Mutating a nanobody against a RepB replication initiator

The starting design is a nanobody (VHH) modelled against a RepB family plasmid replication initiator protein from Gammaproteobacteria. All the structures and binding effects described here are computer predictions, not laboratory measurements.

Target: MFNEHLPPLLYQLKQFIKYNLEHVKSFKNKYSMRVYEWLLKELTQRKTNKANVKISIDDFKFMLMLENNYHEYKLLNHWVLKPIAKDLNTYSNMNISIEKYGRPADSLVFQCELENQ

Starting nanobody: QVQLVESGGGLVQPRGSLRLSCAASGFTSSILIMSWYRQAPGKEREMVSTILIDPNVTNYSDSVKGRFTISRDNAKNTVYLHMNSLKPEDTAVYYCNAASDLISPWGQGTQVTVSS

Predicted structure:
Amino acid sequence: MFNEHLPPLLYQLKQFIKYNLEHVKSFKNKYSMRVYEWLLKELTQRKTNKANVKISIDDFKFMLMLENNYHEYKLLNHWVLKPIAKDLNTYSNMNISIEKYGRPADSLVFQCELENQ
Amino acid sequence: QVQLVESGGGLVQPRGSLRLSCAASGFTSSILIMSWYRQAPGKEREMVSTILIDPNVTNYSDSVKGRFTISRDNAKNTVYLHMNSLKPEDTAVYYCNAASDLISPWGQGTQVTVSS
């Protein structure tokens, strides 16, 4: 065990998430886990339980390997964003809402908050 | 120099209690996560409990929920593991981890032995 020079924060964050496995196994959408990990990393690095996290739609789709899918916002929202929000709000300790930004939409703002008992 | 020092281990009877401490020093950036792991002989190291320092969010493995509590000293980079209702299967070396953006070192470990 005694190599104390591990990769930074990400390993420990993934371990924290692993022990919510029962909750993440309930996720219906296959992208929900990756988005949860991303937002939890953002909140942890910002040292806060509540934040607005902005990402371009291109970067968001790149993160989810969706570069060739859902070219219209309406389709992205229906098939990806709404299912993710439902999953996180139903099965995790994170509450989110997602707003589009731009005309035409080119960015997303994730309003997110962690709950602690 | 970066250090994590665990203490509080020992021999205890079943259903007994112990409090482990982990004191962190020497970090040049904020500690964001602190965790307790344990490793029993012949087993993989497993997470016991983790705290996200700010926003003060905790998590526990299923095997310890309701029996163990992680807490921190707000004035210091110190976390505690309050272990209650101890069982022989809690016998292990308990390790502390602290993670910043830059590093995630481990302590040397403290032995907890719950006699059968």

Numbering runs sequentially along each chain and follows no antibody scheme. The nanobody lies across a largely helical surface. In CDR1, L32 and I33 rest on the target's L9 and its neighbours, while S30 hydrogen-bonds to target K47. CDR2 stretches from target F16 to the loop carrying K47, T48 and N49. Framework Y37 and CDR3's N97 hydrogen-bond to target Q12, and D101 does so to target Q45.

Each step mutates the reference, meaning the best design so far, and is compared with it. Mutations are always in the nanobody.

Step 1. L32Q replaces a CDR1 leucine that lies against target L9 and K47. Predicted binding is weaker, and the reference stays. The variant has no reliable pose, so its contacts are unknown. A polar amide is probably a poor partner for L9 and the hydrocarbon stem of the lysine.

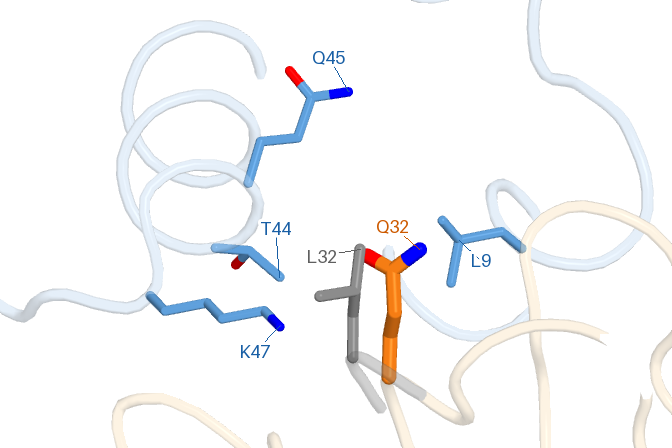
L32Q near target L9, T44, Q45 and K47, with the old side chain in gray, the new one in orange and target residues in blue. The close-ups each come from a single predicted structure, whose polar contacts are dashed; some don't hold up in repeat predictions, and the text doesn't count them.

Step 2. L32M+L52W+D54Y changes the same leucine and two CDR2 residues: L52, which contacts target F16 and L40, and D54, which leans on target K47. Predicted binding is much weaker, so the set is dropped. The complex is too uncertain to read. Two large rings could crowd the interface, though this step cannot separate the three mutations.

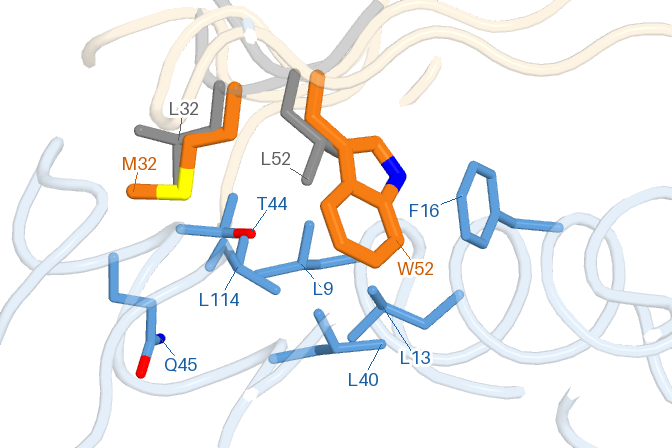
L52W and L32M among target L9, L13, F16, L40 and T44.

Step 3. D54L+P55N+A99Y alters the aspartate beside target K47, the proline against target T48 and N49, and a CDR3 alanine touching target Q12. The combination is predicted to be very harmful and is discarded. No dependable pose emerges. Losing a negative charge near a lysine, loosening CDR2 and adding bulk to CDR3 are all possible causes.

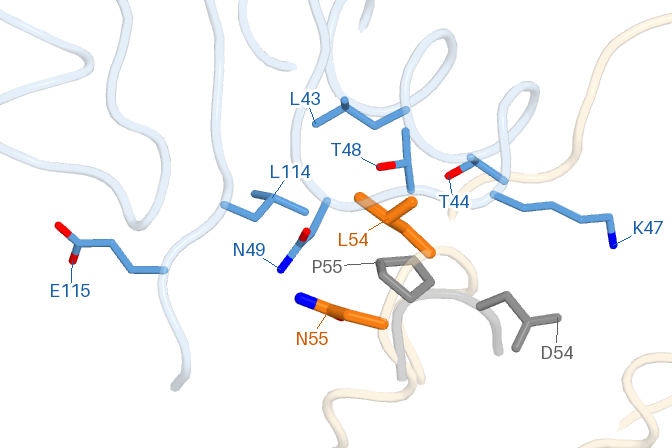
D54L and P55N beside target K47, T48 and N49.

Step 4. L32M, now alone, swaps the leucine on target L9 and K47 for another hydrophobic residue. The reference holds, because predicted binding is weaker. The variant cannot be placed with confidence. Since methionine is also greasy, the site seems to care about shape as well as polarity.

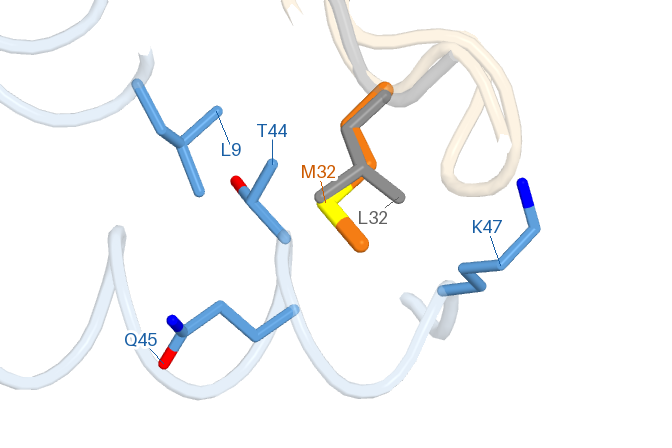
L32M with target L9, T44, Q45 and K47.

Step 5. S35R puts a long cation in place of a CDR1 serine that only grazes target Q12. Predicted binding falls sharply, and the serine stays. There is no trustworthy pose, but Q12 is already surrounded by nanobody side chains, so arginine may simply have no room.

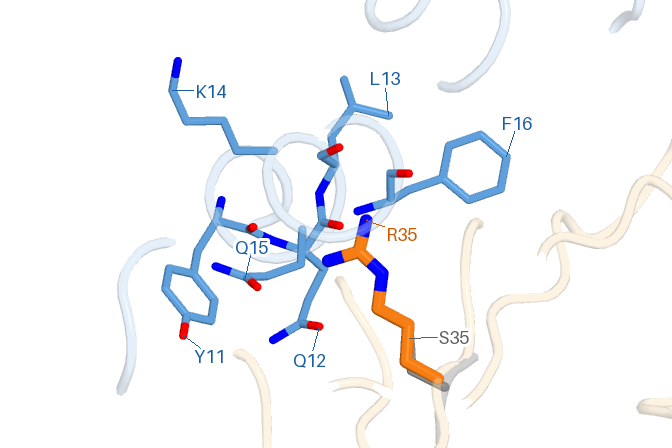
S35R overlaid on the reference pose, near target Q12, Q15 and F16.

Step 6. I33K changes a CDR1 isoleucine nestled among target L9, Q12, L13 and T44. This is predicted to be very harmful and is not kept. The binding geometry is unresolved. The likely cost is burying a charge against two leucines, which offer nothing to replace the water it gives up.

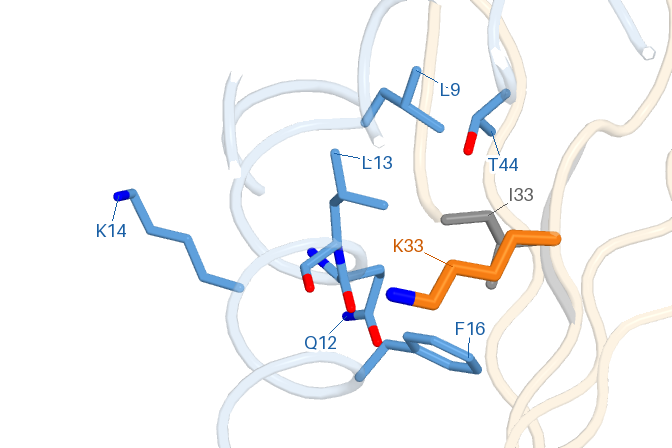
I33K overlaid on the reference pose, among target L9, Q12, L13 and T44.

Step 7. S30T adds a methyl group to the serine that hydrogen-bonds to target K47. The mutation is predicted to be harmless but brings no clear gain, so the reference is unchanged. Threonine only brushes the lysine, suggesting that this hydrogen bond contributes little.

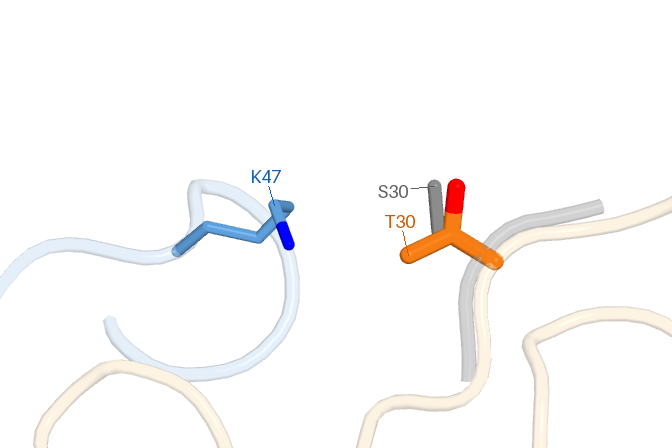
S30T next to target K47.

Step 8. D101L replaces the CDR3 aspartate that hydrogen-bonds to target Q45. Predicted binding is far weaker, and the aspartate is retained. No convincing pose is found. Leucine is similar in size but cannot accept a hydrogen bond, so this polar pairing probably matters more than the one in step 7.

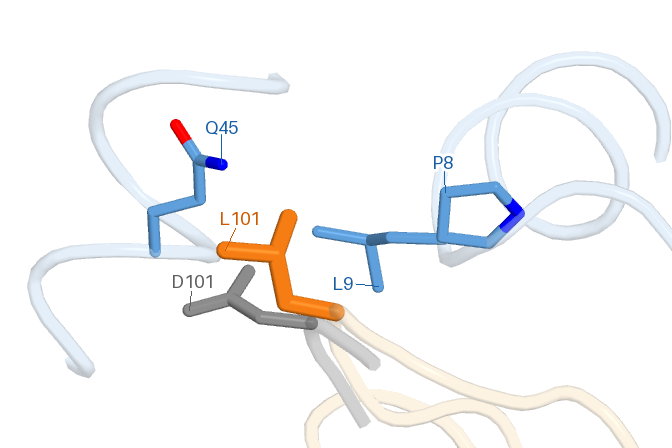
D101L overlaid on the reference pose, near target P8, L9 and Q45.

Step 9. L32A trims the leucine on target L9 and K47 to a methyl group. Predicted binding weakens, so the mutation is set aside. The pose is uncertain, though alanine presumably cannot span both partners. Polar, flexible and small replacements have now all fared worse than leucine.

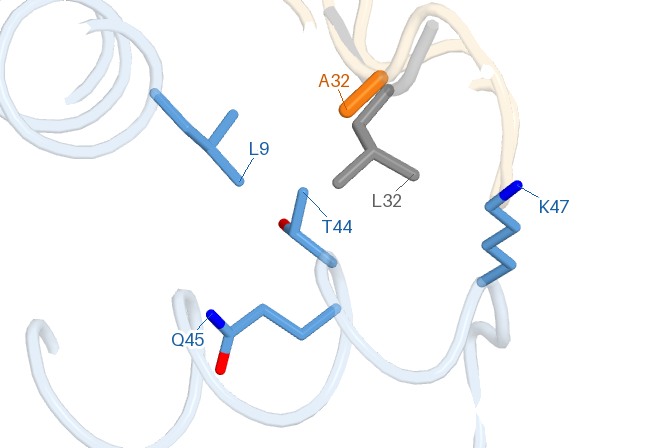
L32A facing target L9, T44, Q45 and K47.

Step 10. L32I+D54P+S104Y changes both residues that lean on target K47, plus a CDR3 serine that scarcely reaches target Q12. Together they are predicted to be strongly harmful, and none is carried forward. With no credible pose, the cause stays open: isoleucine branches closer to the backbone, proline constrains the loop, and tyrosine needs space.

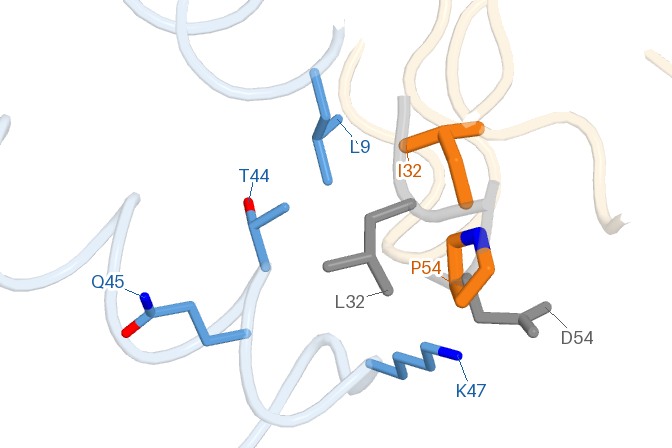
L32I and D54P near target L9, T44, Q45 and K47.

Step 11. L52W on its own enlarges the CDR2 leucine that sits against target F16 and L40. Predicted binding is much weaker, leaving the reference in place. The modelled placement is unreliable, but the indole is plausibly too large for this hydrophobic spot. This mutation could account for much of the loss in step 2.

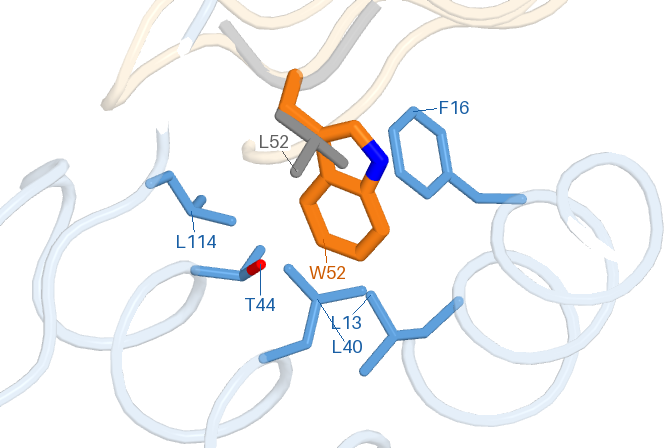
L52W overlaid on the reference pose, among target L13, F16, L40 and L114.

Step 12. L52T+N59R+S104D changes that leucine, the serine near target Q12, and a CDR2 asparagine that rests on target F16 and hydrogen-bonds to its backbone. The result is a steep drop in predicted binding, and the set is rejected. No pose can be trusted. Threonine may cover F16 poorly and arginine may crowd it, but neither is tested alone.

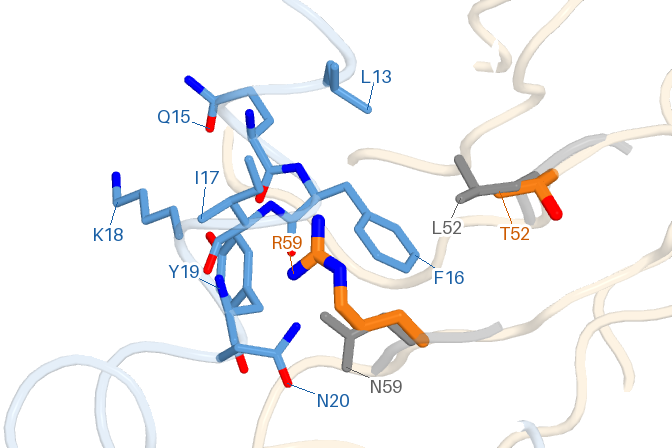
L52T and N59R overlaid on the reference pose, near target L13, F16, Y19 and N20.

Step 13. A99L enlarges the CDR3 alanine in contact with target Q12. It is predicted to be very harmful, so alanine stays. The new contacts cannot be established. A tight space that admits only a small side chain would fit both this result and step 3, which includes A99Y.

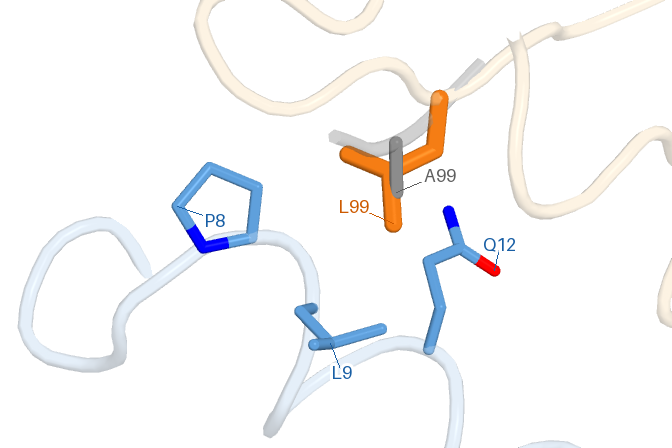
A99L beside target P8, L9 and Q12.

Step 14. P55L replaces the CDR2 proline lying against target T48 and N49. Predicted binding is stronger, and this becomes the reference. Leucine keeps both contacts and also reaches target L43, T44, K47 and L114, apparently filling a nonpolar recess beyond proline's reach. Elsewhere, nanobody L32 picks up target Q45, I33 leaves target T44, and V57 trades target L114 for F16.

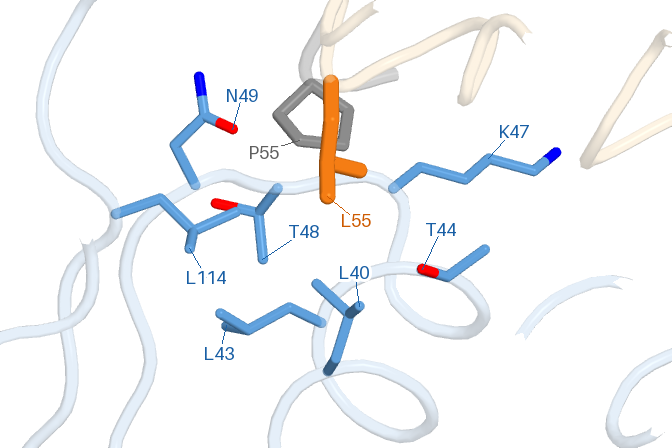
P55L among target L43, T44, K47, T48, N49 and L114.

Step 15. V57N+N59G+L102Y makes three changes. In the reference, V57 contacts target F16 and Q117. N59 lies against target F16, Y19 and N20, hydrogen-bonding to the backbone of the first two, while CDR3's L102 just brushes target P8. The trio is predicted to be helpful, and all three are carried forward. N57 hydrogen-bonds to the backbone of target E115, but G59 and Y102 make hardly any contact. Nanobody L52 also loses target L40, and L55 loses target L114. The new bond may help, or glycine may let the surfaces settle closer, but no single mutation can be credited.

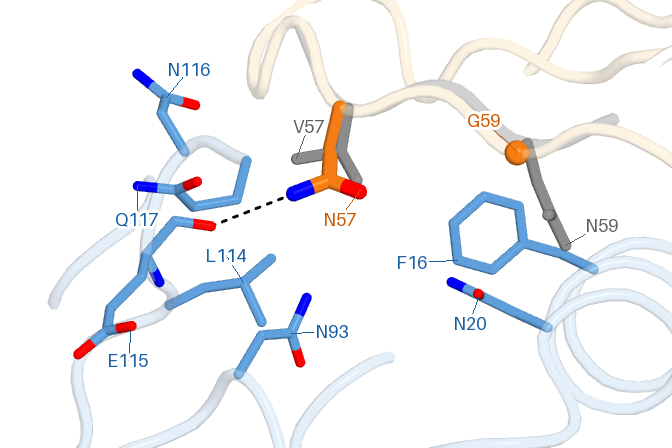
V57N and N59G near target F16, N20, E115 and Q117.

Step 16. I33M+N97H+S100I alters the isoleucine on target L9, Q12 and L13, along with two CDR3 residues that now only skim the target, N97 at Q12 and S100 at L9. Predicted binding is far weaker, so the step 15 design remains the reference. M33 keeps the same partners, H97 presses on Q12, and I100 finds no steady contact. Nanobody A99 shifts from Q12 to L9, and D101 loses its hydrogen bond to target Q45. A displaced CDR3 is a reasonable explanation, and it agrees with step 8.

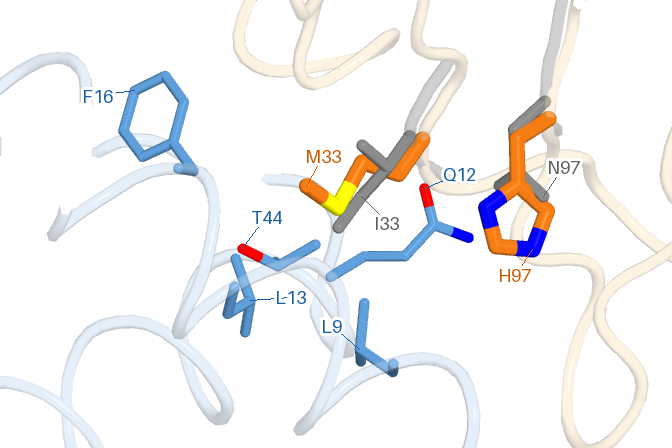
I33M and N97H around target L9, Q12, L13 and F16.

Step 17. S30Q+L55T+N56Q changes the serine bonded to target K47, a CDR2 asparagine that grazes target N116, and L55. That leucine contacts target L43, T44, K47, T48 and N49, and its backbone hydrogen-bonds to N49. The set is predicted to be very harmful and is dropped. Its pose is unclear. Giving up the leucine gained in step 14 is the obvious suspect, although the glutamines may contribute.

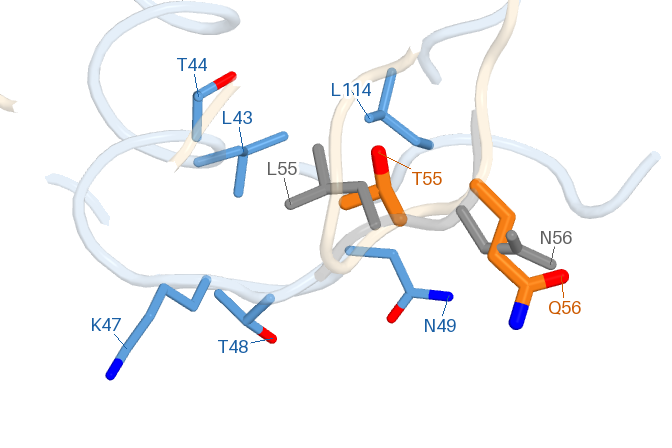
L55T and N56Q beside target L43, T44, K47, T48 and N49.

Step 18. I33M is tried alone at the position touching target L9, Q12 and L13. Predicted binding improves, making this the new reference. Methionine has the same partners, while the nanobody's framework M47 gains contacts with target Q15 and F16. A flexible, uncharged chain may let the whole face seat better, although the local contacts do not explain the gain. The loss in step 16 therefore points to N97H, S100I or their combination with M33.

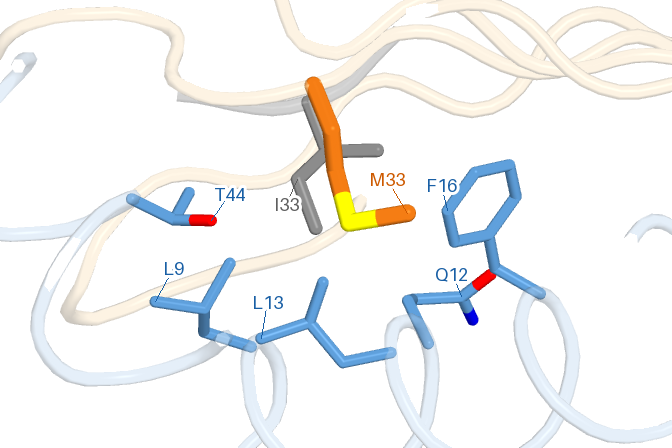
I33M among target L9, Q12, L13, F16 and T44.

Step 19. G59P replaces the glycine that lightly touches target F16 and N20. Predicted binding is much weaker, and glycine stays. Proline makes fuller contact with both residues, but nanobody L55 loses target L43 and its backbone hydrogen bond to N49, and N57 loses a contact with target L114. The rigid ring probably distorts CDR2, so a local gain costs more further along the loop.

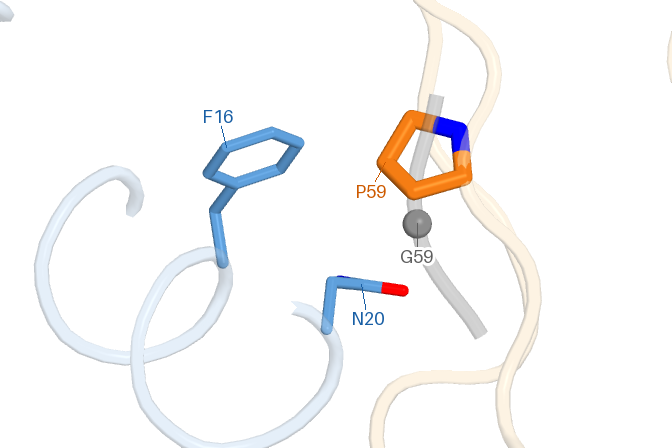
G59P against target F16 and N20.

The best design is the one from step 18. It carries I33M+P55L+V57N+N59G+L102Y, has a confidently modelled interface, and is predicted to bind much more strongly than the start.

Final nanobody: QVQLVESGGGLVQPRGSLRLSCAASGFTSSILMMSWYRQAPGKEREMVSTILIDLNNTGYSDSVKGRFTISRDNAKNTVYLHMNSLKPEDTAVYYCNAASDYISPWGQGTQVTVSS

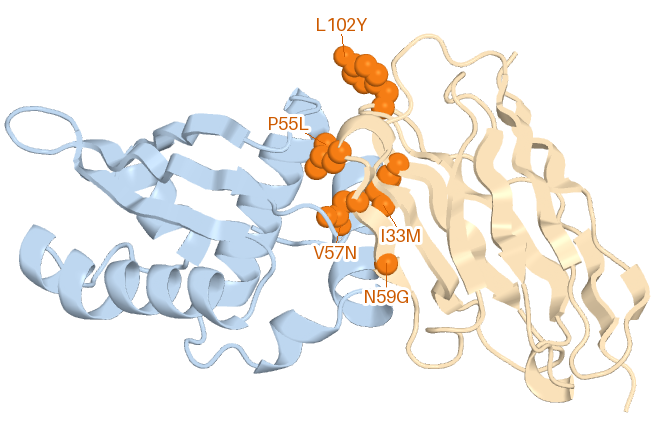
The final complex, with the target in pale blue, the nanobody in pale orange and the side chains that differ from the start as orange spheres.

The predictions favor medium-sized hydrophobic side chains at the main contacts. These are leucine at nanobody position 32 against target L9 and K47, methionine at 33 against target L9, Q12 and L13, leucine at 52 against target F16 and L40, and leucine at 55 reaching target L43, T44 and the adjoining loop.

Polar contacts surround these. The best supported is aspartate at 101, paired with target Q45, whereas position 30 accepts serine or threonine. In the final model, nanobody Y37 hydrogen-bonds to target Q12, and T50 and the backbone of Y60 to target N20. Nanobody D62 and K65 form salt bridges with target K25 and E22, respectively. None of these last five positions is mutated, so their individual value is unknown.

The predictions also favor keeping positions 35 and 99 small, while N57, G59 and Y102 are supported only as a group. They argue against a positive charge at 33 or 35, tryptophan at 52, proline at 59, and CDR3 changes that pull D101 away from target Q45.